Fitting a minibinder to a Doc-like protein

The site on this Doc-like protein poses a mixed chemical problem. Its helices display oily side chains among acidic and basic ones, beside a polar loop. A binder must cover the oily surface while accommodating charged groups that are costly to take out of water.

The target sequence: MITLEYICKINKKMIERYGGAGIGIRNKNLAISIIDGINQEVFGRVMYPTVEEKISHIVVGIIQGHIFIDANKRTGLATLLILCDKYNIDVNYDKENLAIEIALNKINESDLSNMLKKWNKK

The starting minibinder, 67 residues long: MSVSNKIIVLFYKYMVTGDEAIFDEASSLFKEHFPDYYEKFKKADEDDREDVIFEVADDDYRRRNAQ

Predicted structure:
Amino acid sequence: MITLEYICKINKKMIERYGGAGIGIRNKNLAISIIDGINQEVFGRVMYPTVEEKISHIVVGIIQGHIFIDANKRTGLATLLILCDKYNIDVNYDKENLAIEIALNKINESDLSNMLKKWNKK
Amino acid sequence: MSVSNKIIVLFYKYMVTGDEAIFDEASSLFKEHFPDYYEKFKKADEDDREDVIFEVADDDYRRRNAQ
């Protein structure tokens, strides 16, 4: 789907372009847990069975988990758009407000996955 | 995927990779589909260019959702 290394490159470029407190991961264990967690099963139950649920887990994890020193919203939004392009999902929302609403938990992980499913018309 | 969203994604991929072929692809789509915004994009300072790209996407979003 996407590597933590690639997300870290996005974060680095966001800080280099727009400034910020620092480049890179603040919480490495959480970052690894979020990425590895997309294939998690609990008691034989797949926790994130769809692409939309996996994308939402990663993106909400970046923004709300504060896994980077800075630019978590910008990094999360860029990650969302790159993943949606890969899976042919057309994000139909005000992009900057979307990242803010995720950060404020006005859009939680379940909300974002349902929105992505709605936009993924096949 | 909408052309405006594709342009955003290509811009981010260019930012990460520095690959001029990606920038050329984004510019070509931008010029073809949004020529007035493309002229604004070319005139913008480097720091303001992302704002123009998101402005295009927001306008495209409003147009598609206004019915």

All structures and binding effects here are computed predictions, with no experimental measurement behind them.

The binder meets the target through its opening loop (positions 1 and 2), helix 1 (interface positions 5 to 16) and helix 4 (46 to 65). Residues belong to the binder unless marked as the target's. Each candidate is compared with the working design, the best so far, and its replacements are kept only where stated.

Q: What comes of Y to R at position 12 and N to S at position 65?

A: Predicted binding is much weaker, with no reliable bound arrangement. Y12 rests on target M14 and A78, a nonpolar patch probably unsuited to arginine's charge, although N65's hydrogen bond to target N92 is also at stake.

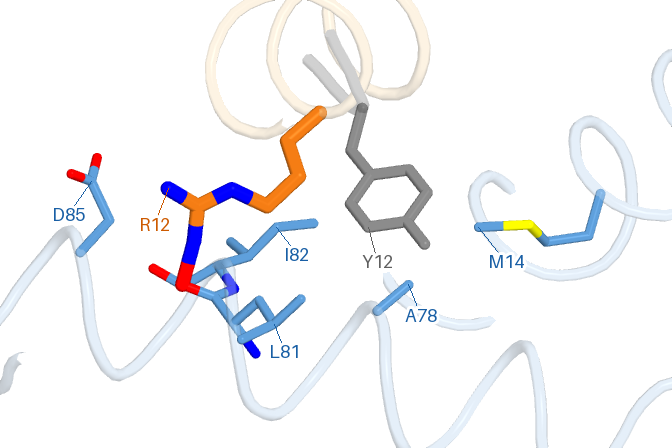
Y to R at position 12, old side chain gray and new orange, with target M14 and A78 in blue. Only one of the repeated predictions is pictured each time, with dashes for its possible hydrogen bonds; the text goes by what most predictions agree on, which may be fewer bonds.

Q: How about M to L at position 1, D to N at 47 and E to A at 50?

A: The set is predicted to be neutral. L1 shifts from target D85 to D90, and N47 stays peripheral. A50 still touches target Y18 without glutamate's hydrogen bond, suggesting that bond is dispensable.

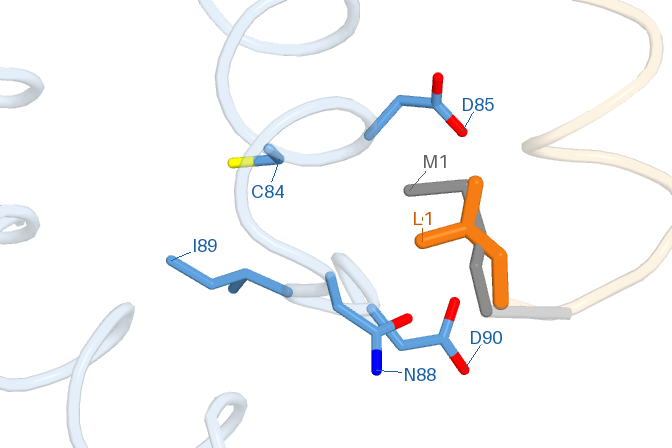
M to L at position 1, with target D85 and D90.

Q: What follows from V to A at position 9 and F to A at 54?

A: Predicted binding is about unchanged. The smaller side chains give up target L81 and I82 at position 9, and target L77 and K95 at 54. The contacts do not explain this tolerance.

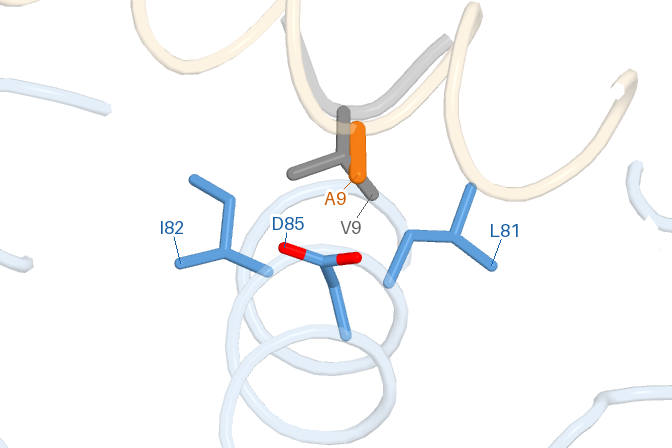
V to A at position 9, with target L81, I82 and D85.

Q: And K to E at position 13 with V to S at 16?

A: This candidate is predicted to bind much more weakly. A salt bridge to target D85 becomes a meeting of like charges, while small, polar S16 keeps target Y6 but loses target K9 and I10. Either could contribute.

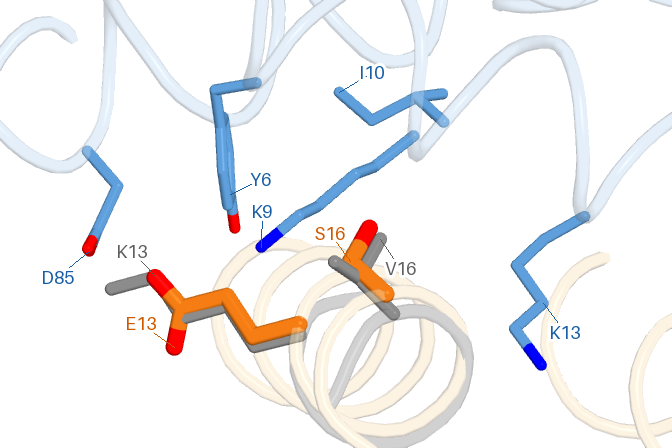
V to S at position 16 and K to E at 13, with target Y6, I10 and D85.

Q: What about M to I at position 1, M to D at 15 and R to L at 64?

A: The predicted effect is neutral. I1 moves onto target D90, which loses its salt bridge with position 64. D15 gives up target M14 but pairs with positive target R17, perhaps compensating.

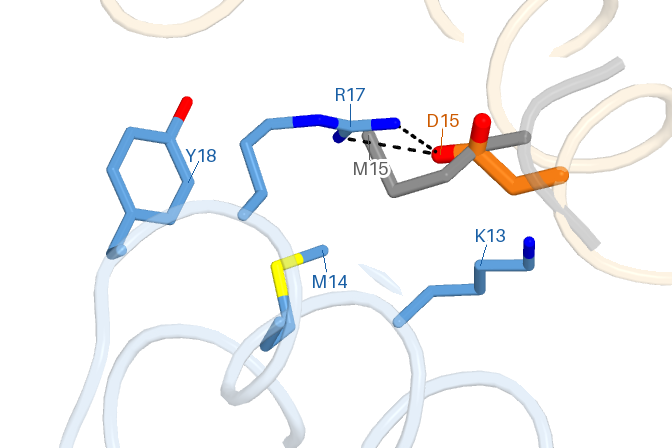
M to D at position 15, with target K13, M14 and R17.

Q: How do V to Y at position 9 and K to M at 13 fare?

A: They are predicted to be strongly deleterious, leaving the binder's placement uncertain. Tyrosine may crowd the space valine fills against target L81, I82 and D85, and methionine cannot supply lysine's salt bridge.

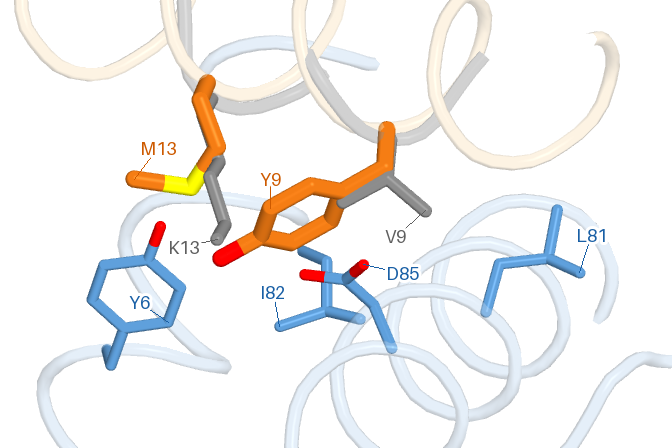
V to Y at position 9 and K to M at 13, overlaid on the earlier pose beside target L81, I82 and D85.

Q: What happens with K to D at position 13 and R to A at 64?

A: Predicted binding holds steady. Salt bridges to target D85 and D90 both disappear, so neither seems essential. Tolerating an acid here casts suspicion on S16 in the earlier pair, though aspartate is shorter than glutamate.

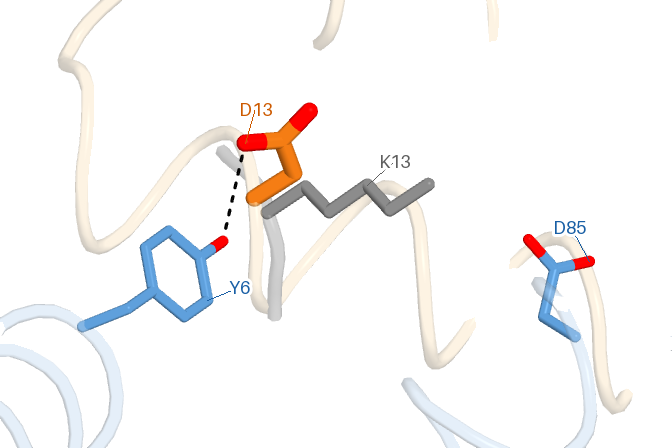
K to D at position 13, with target Y6 and D85.

Q: What of N to Y at position 5, E to W at 46 and E to V at 50?

A: Much weaker binding is predicted, without a dependable complex. N5 hydrogen bonds to target D90, K95 and the V91 backbone, a network a bulky ring may disrupt. The glutamates' polar links to target R17 and Y18 could matter too.

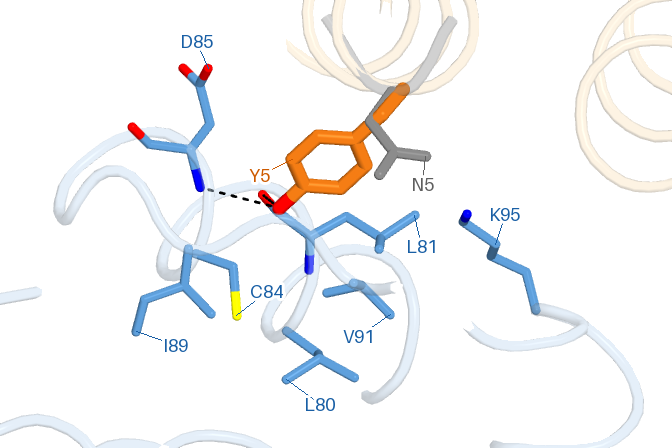
N to Y at position 5, with target V91 and K95.

Q: How about N to D at position 5 and Y to F at 12?

A: The pair is predicted to be strongly deleterious, and no trustworthy pose emerges. Aspartate cannot donate asparagine's hydrogen bonds and may repel target D90. Phenylalanine removes only a hydroxyl, but its effect is not isolated.

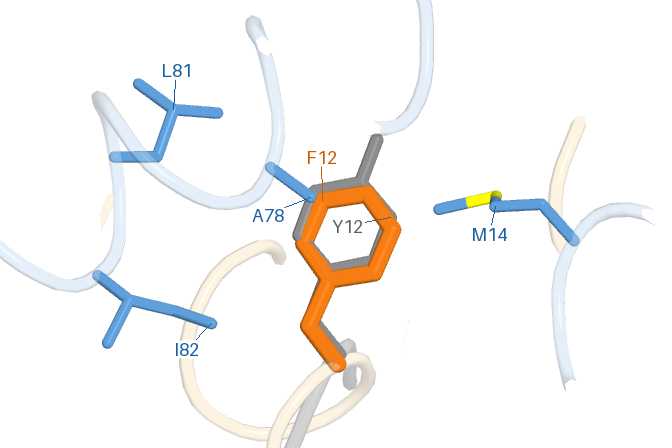
Y to F at position 12, with target M14 and A78.

Q: And N to E at position 5, K to R at 6 and K to E at 13?

A: Predicted binding is far weaker. E5 pairs with target K95 but sits near acidic target D90, which loses its hydrogen bonds to S2. R6 keeps a bridge to target D85, while E13 does not. Repulsion at the target loop is a plausible cause.

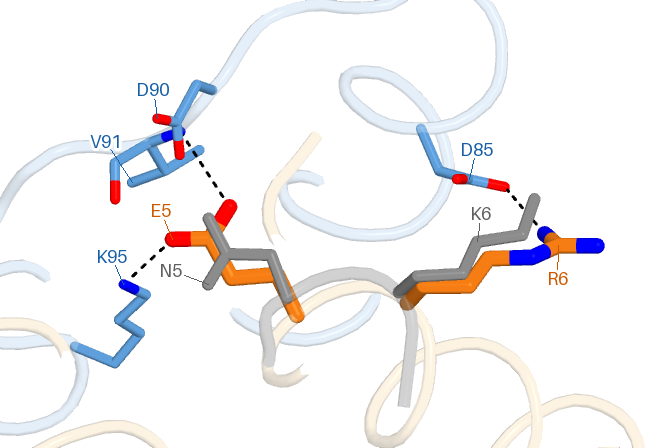
N to E at position 5 and K to R at 6, with target D85, D90 and K95.

Q: What results from N to Q at position 5, K to R at 6 and V to D at 9?

A: The candidate is predicted to bind far more weakly and cannot be placed reliably. Glutamine may overreach N5's hydrogen bond partners, and aspartate would bring charge against oily target L81 and I82.

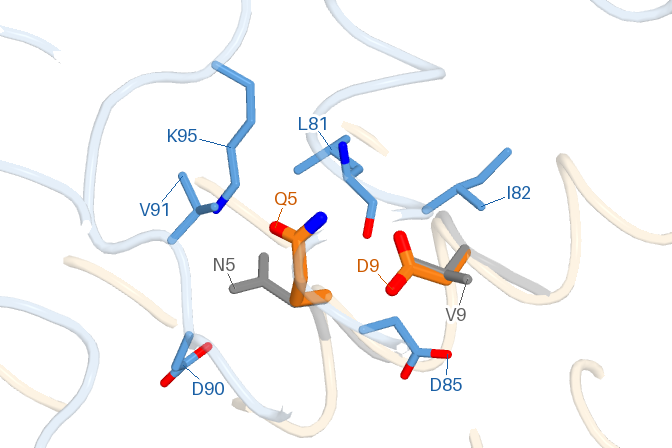
N to Q at position 5 and V to D at 9, overlaid on the earlier pose beside target L81, I82 and D90.

Q: What about K to T at position 6 and N to L at 65?

A: Together they are predicted to be neutral. A salt bridge to target D85 and a hydrogen bond to target N92 vanish, possibly offset as M1 settles against target N88 and I89.

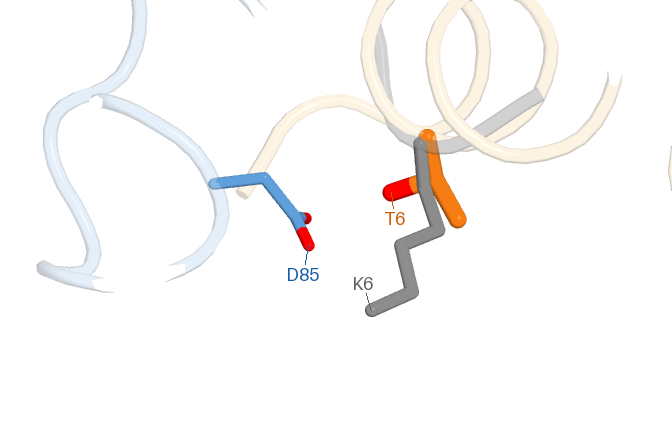
K to T at position 6, with target D85.

Q: How do F to Y at position 11 and Y to N at 61 fare?

A: This candidate is predicted to bind more tightly and becomes the working design. Position 11 leaves target R17, N61 keeps target N92 but loses target Y93, and I8 gains target K95. These shifts offer no clear explanation.

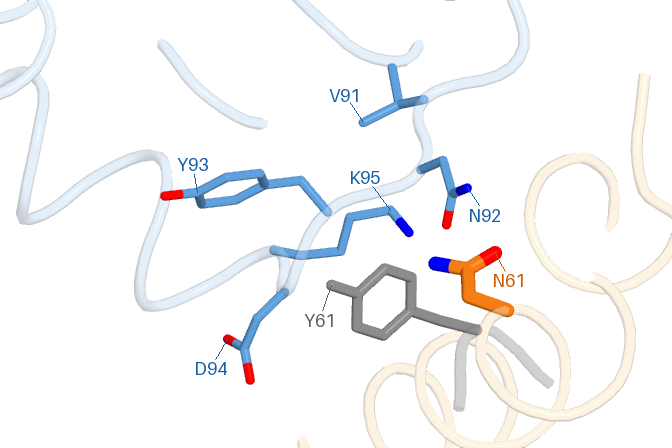
Y to N at position 61, with target N92 and Y93.

Q: What follows from I to W at position 8 and K to Y at 13?

A: Predicted binding is much weaker. W8 adds target L77 and L81, and Y13 exchanges a salt bridge for packing and a hydrogen bond at target D85. However, V9 loses target I82 and V16 loses target I10, suggesting that the rings displace their neighbours.

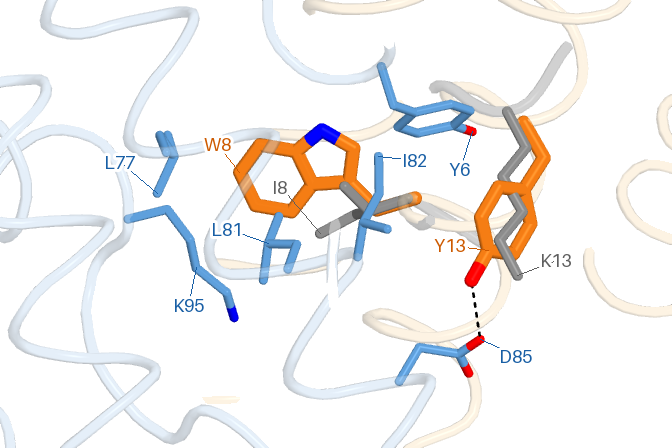
K to Y at position 13 and I to W at 8, with target L77, L81 and D85.

Q: And M to K at position 1, V to I at 16 and D to K at 58?

A: These replacements are predicted to be beneficial and are kept. K1 loses methionine's hold on target D85 and N88. The larger I16 lies against target Y6 and I10, and K58 removes an acid beside target D94. Fuller packing or relieved repulsion could be responsible.

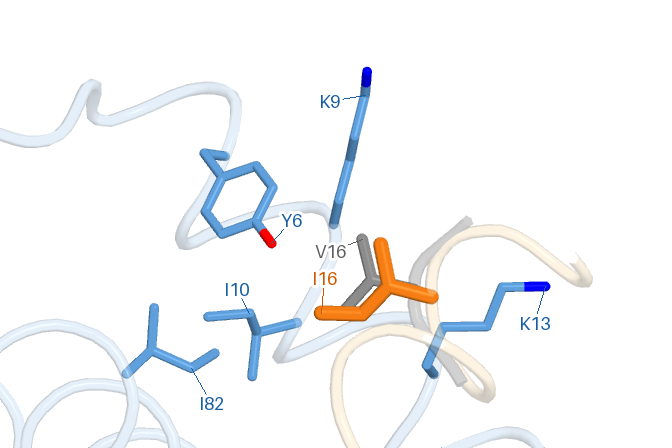
V to I at position 16, with target Y6 and I10.

Q: What comes of E to D at position 46, A to I at 57 and R to D at 64?

A: Weaker binding is predicted. D46 retains target R17 and I57 meets target K95, but the salt bridges from position 64 to target D90 and from D47 to target R17 disappear. Since uncharged residues are tolerated at 64, the added acid may be unwelcome.

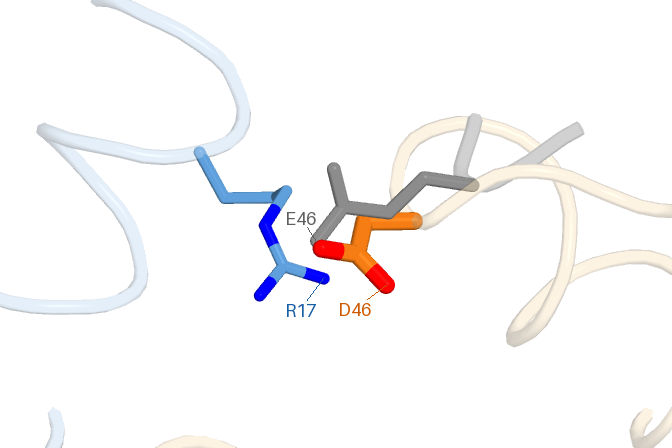
E to D at position 46, with target R17.

Q: What of K to T at position 6, E to D at 50 and A to K at 57?

A: The set is predicted to be strongly deleterious. T6 drops the bridge to target D85, a loss tolerated earlier, while D50 keeps target Y18 and gains target R17. K57 bonds to target V91's backbone but approaches target K95, making repulsion a likely suspect.

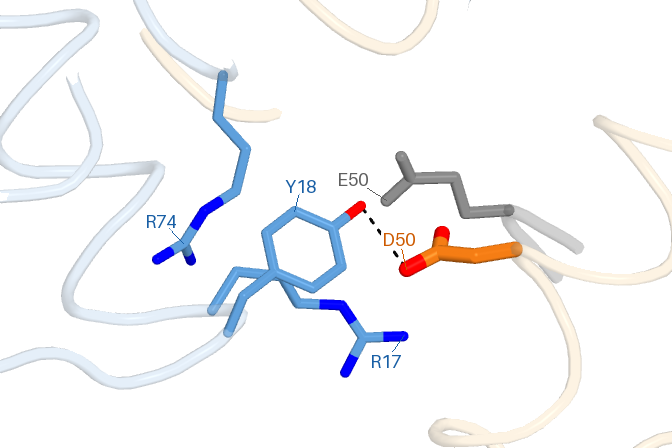
E to D at position 50, with target R17, Y18 and R74.

Q: How about S to K at position 2, V to T at 9 and I to E at 16?

A: Predicted binding is far weaker, with no convincing docked structure. Glutamate probably suits target Y6 and I10 poorly, threonine adds polarity by target L81, and lysine might disturb position 2's backbone bond to target D90.

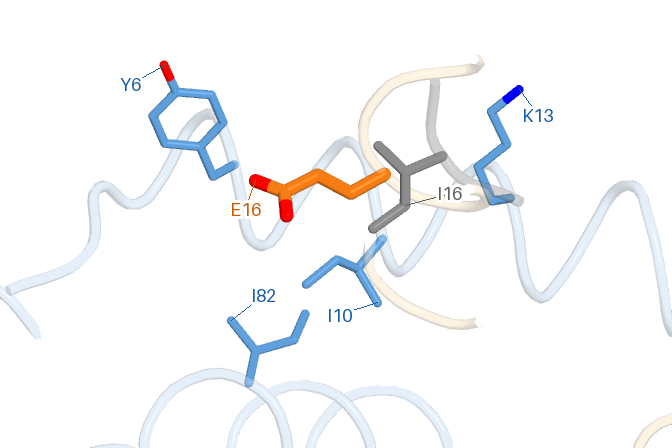
I to E at position 16, with target Y6 and I10.

Q: What happens with D to S at position 47 and A to L at 57?

A: Predicted binding is stronger, and both are kept. S47 gives up a bridge to target R17, and L57, like alanine, only grazes target K95. The benefit may be indirect, as I8 gains target L81 and R64 bonds to target V91's backbone.

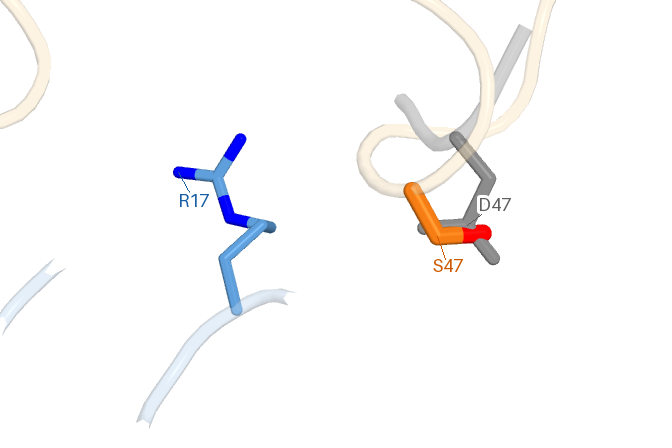
D to S at position 47, with target R17.

The best design overall carries K1, Y11, I16, S47, L57, K58 and N61, and is predicted to bind much more tightly than the start.

Its sequence: KSVSNKIIVLYYKYMITGDEAIFDEASSLFKEHFPDYYEKFKKADESDREDVIFEVLKDDNRRRNAQ

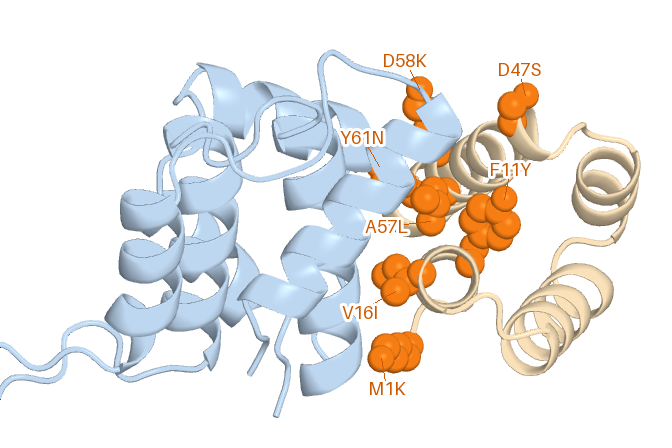
The final complex, target pale blue and binder pale orange, with side chains that differ from the start as orange spheres.

For this target, the predictions favor an interface built around helix 1: asparagine at 5 to hydrogen bond with the target loop, a small nonpolar residue at 9, tyrosine at 12 over target M14 and A78, and isoleucines at 8 and 16. On helix 4 they favor serine at 47, leucine at 57, lysine at 58 and asparagine at 61, though each arrives alongside other replacements. The salt bridges at 6, 13 and 64 and the ring at 54 appear negotiable.

The predictions disfavor combinations that replace N5 or Y12, put large rings at 8, 9 or 13, introduce polar side chains at 9 or 16, or set like charges beside target D90 or K95.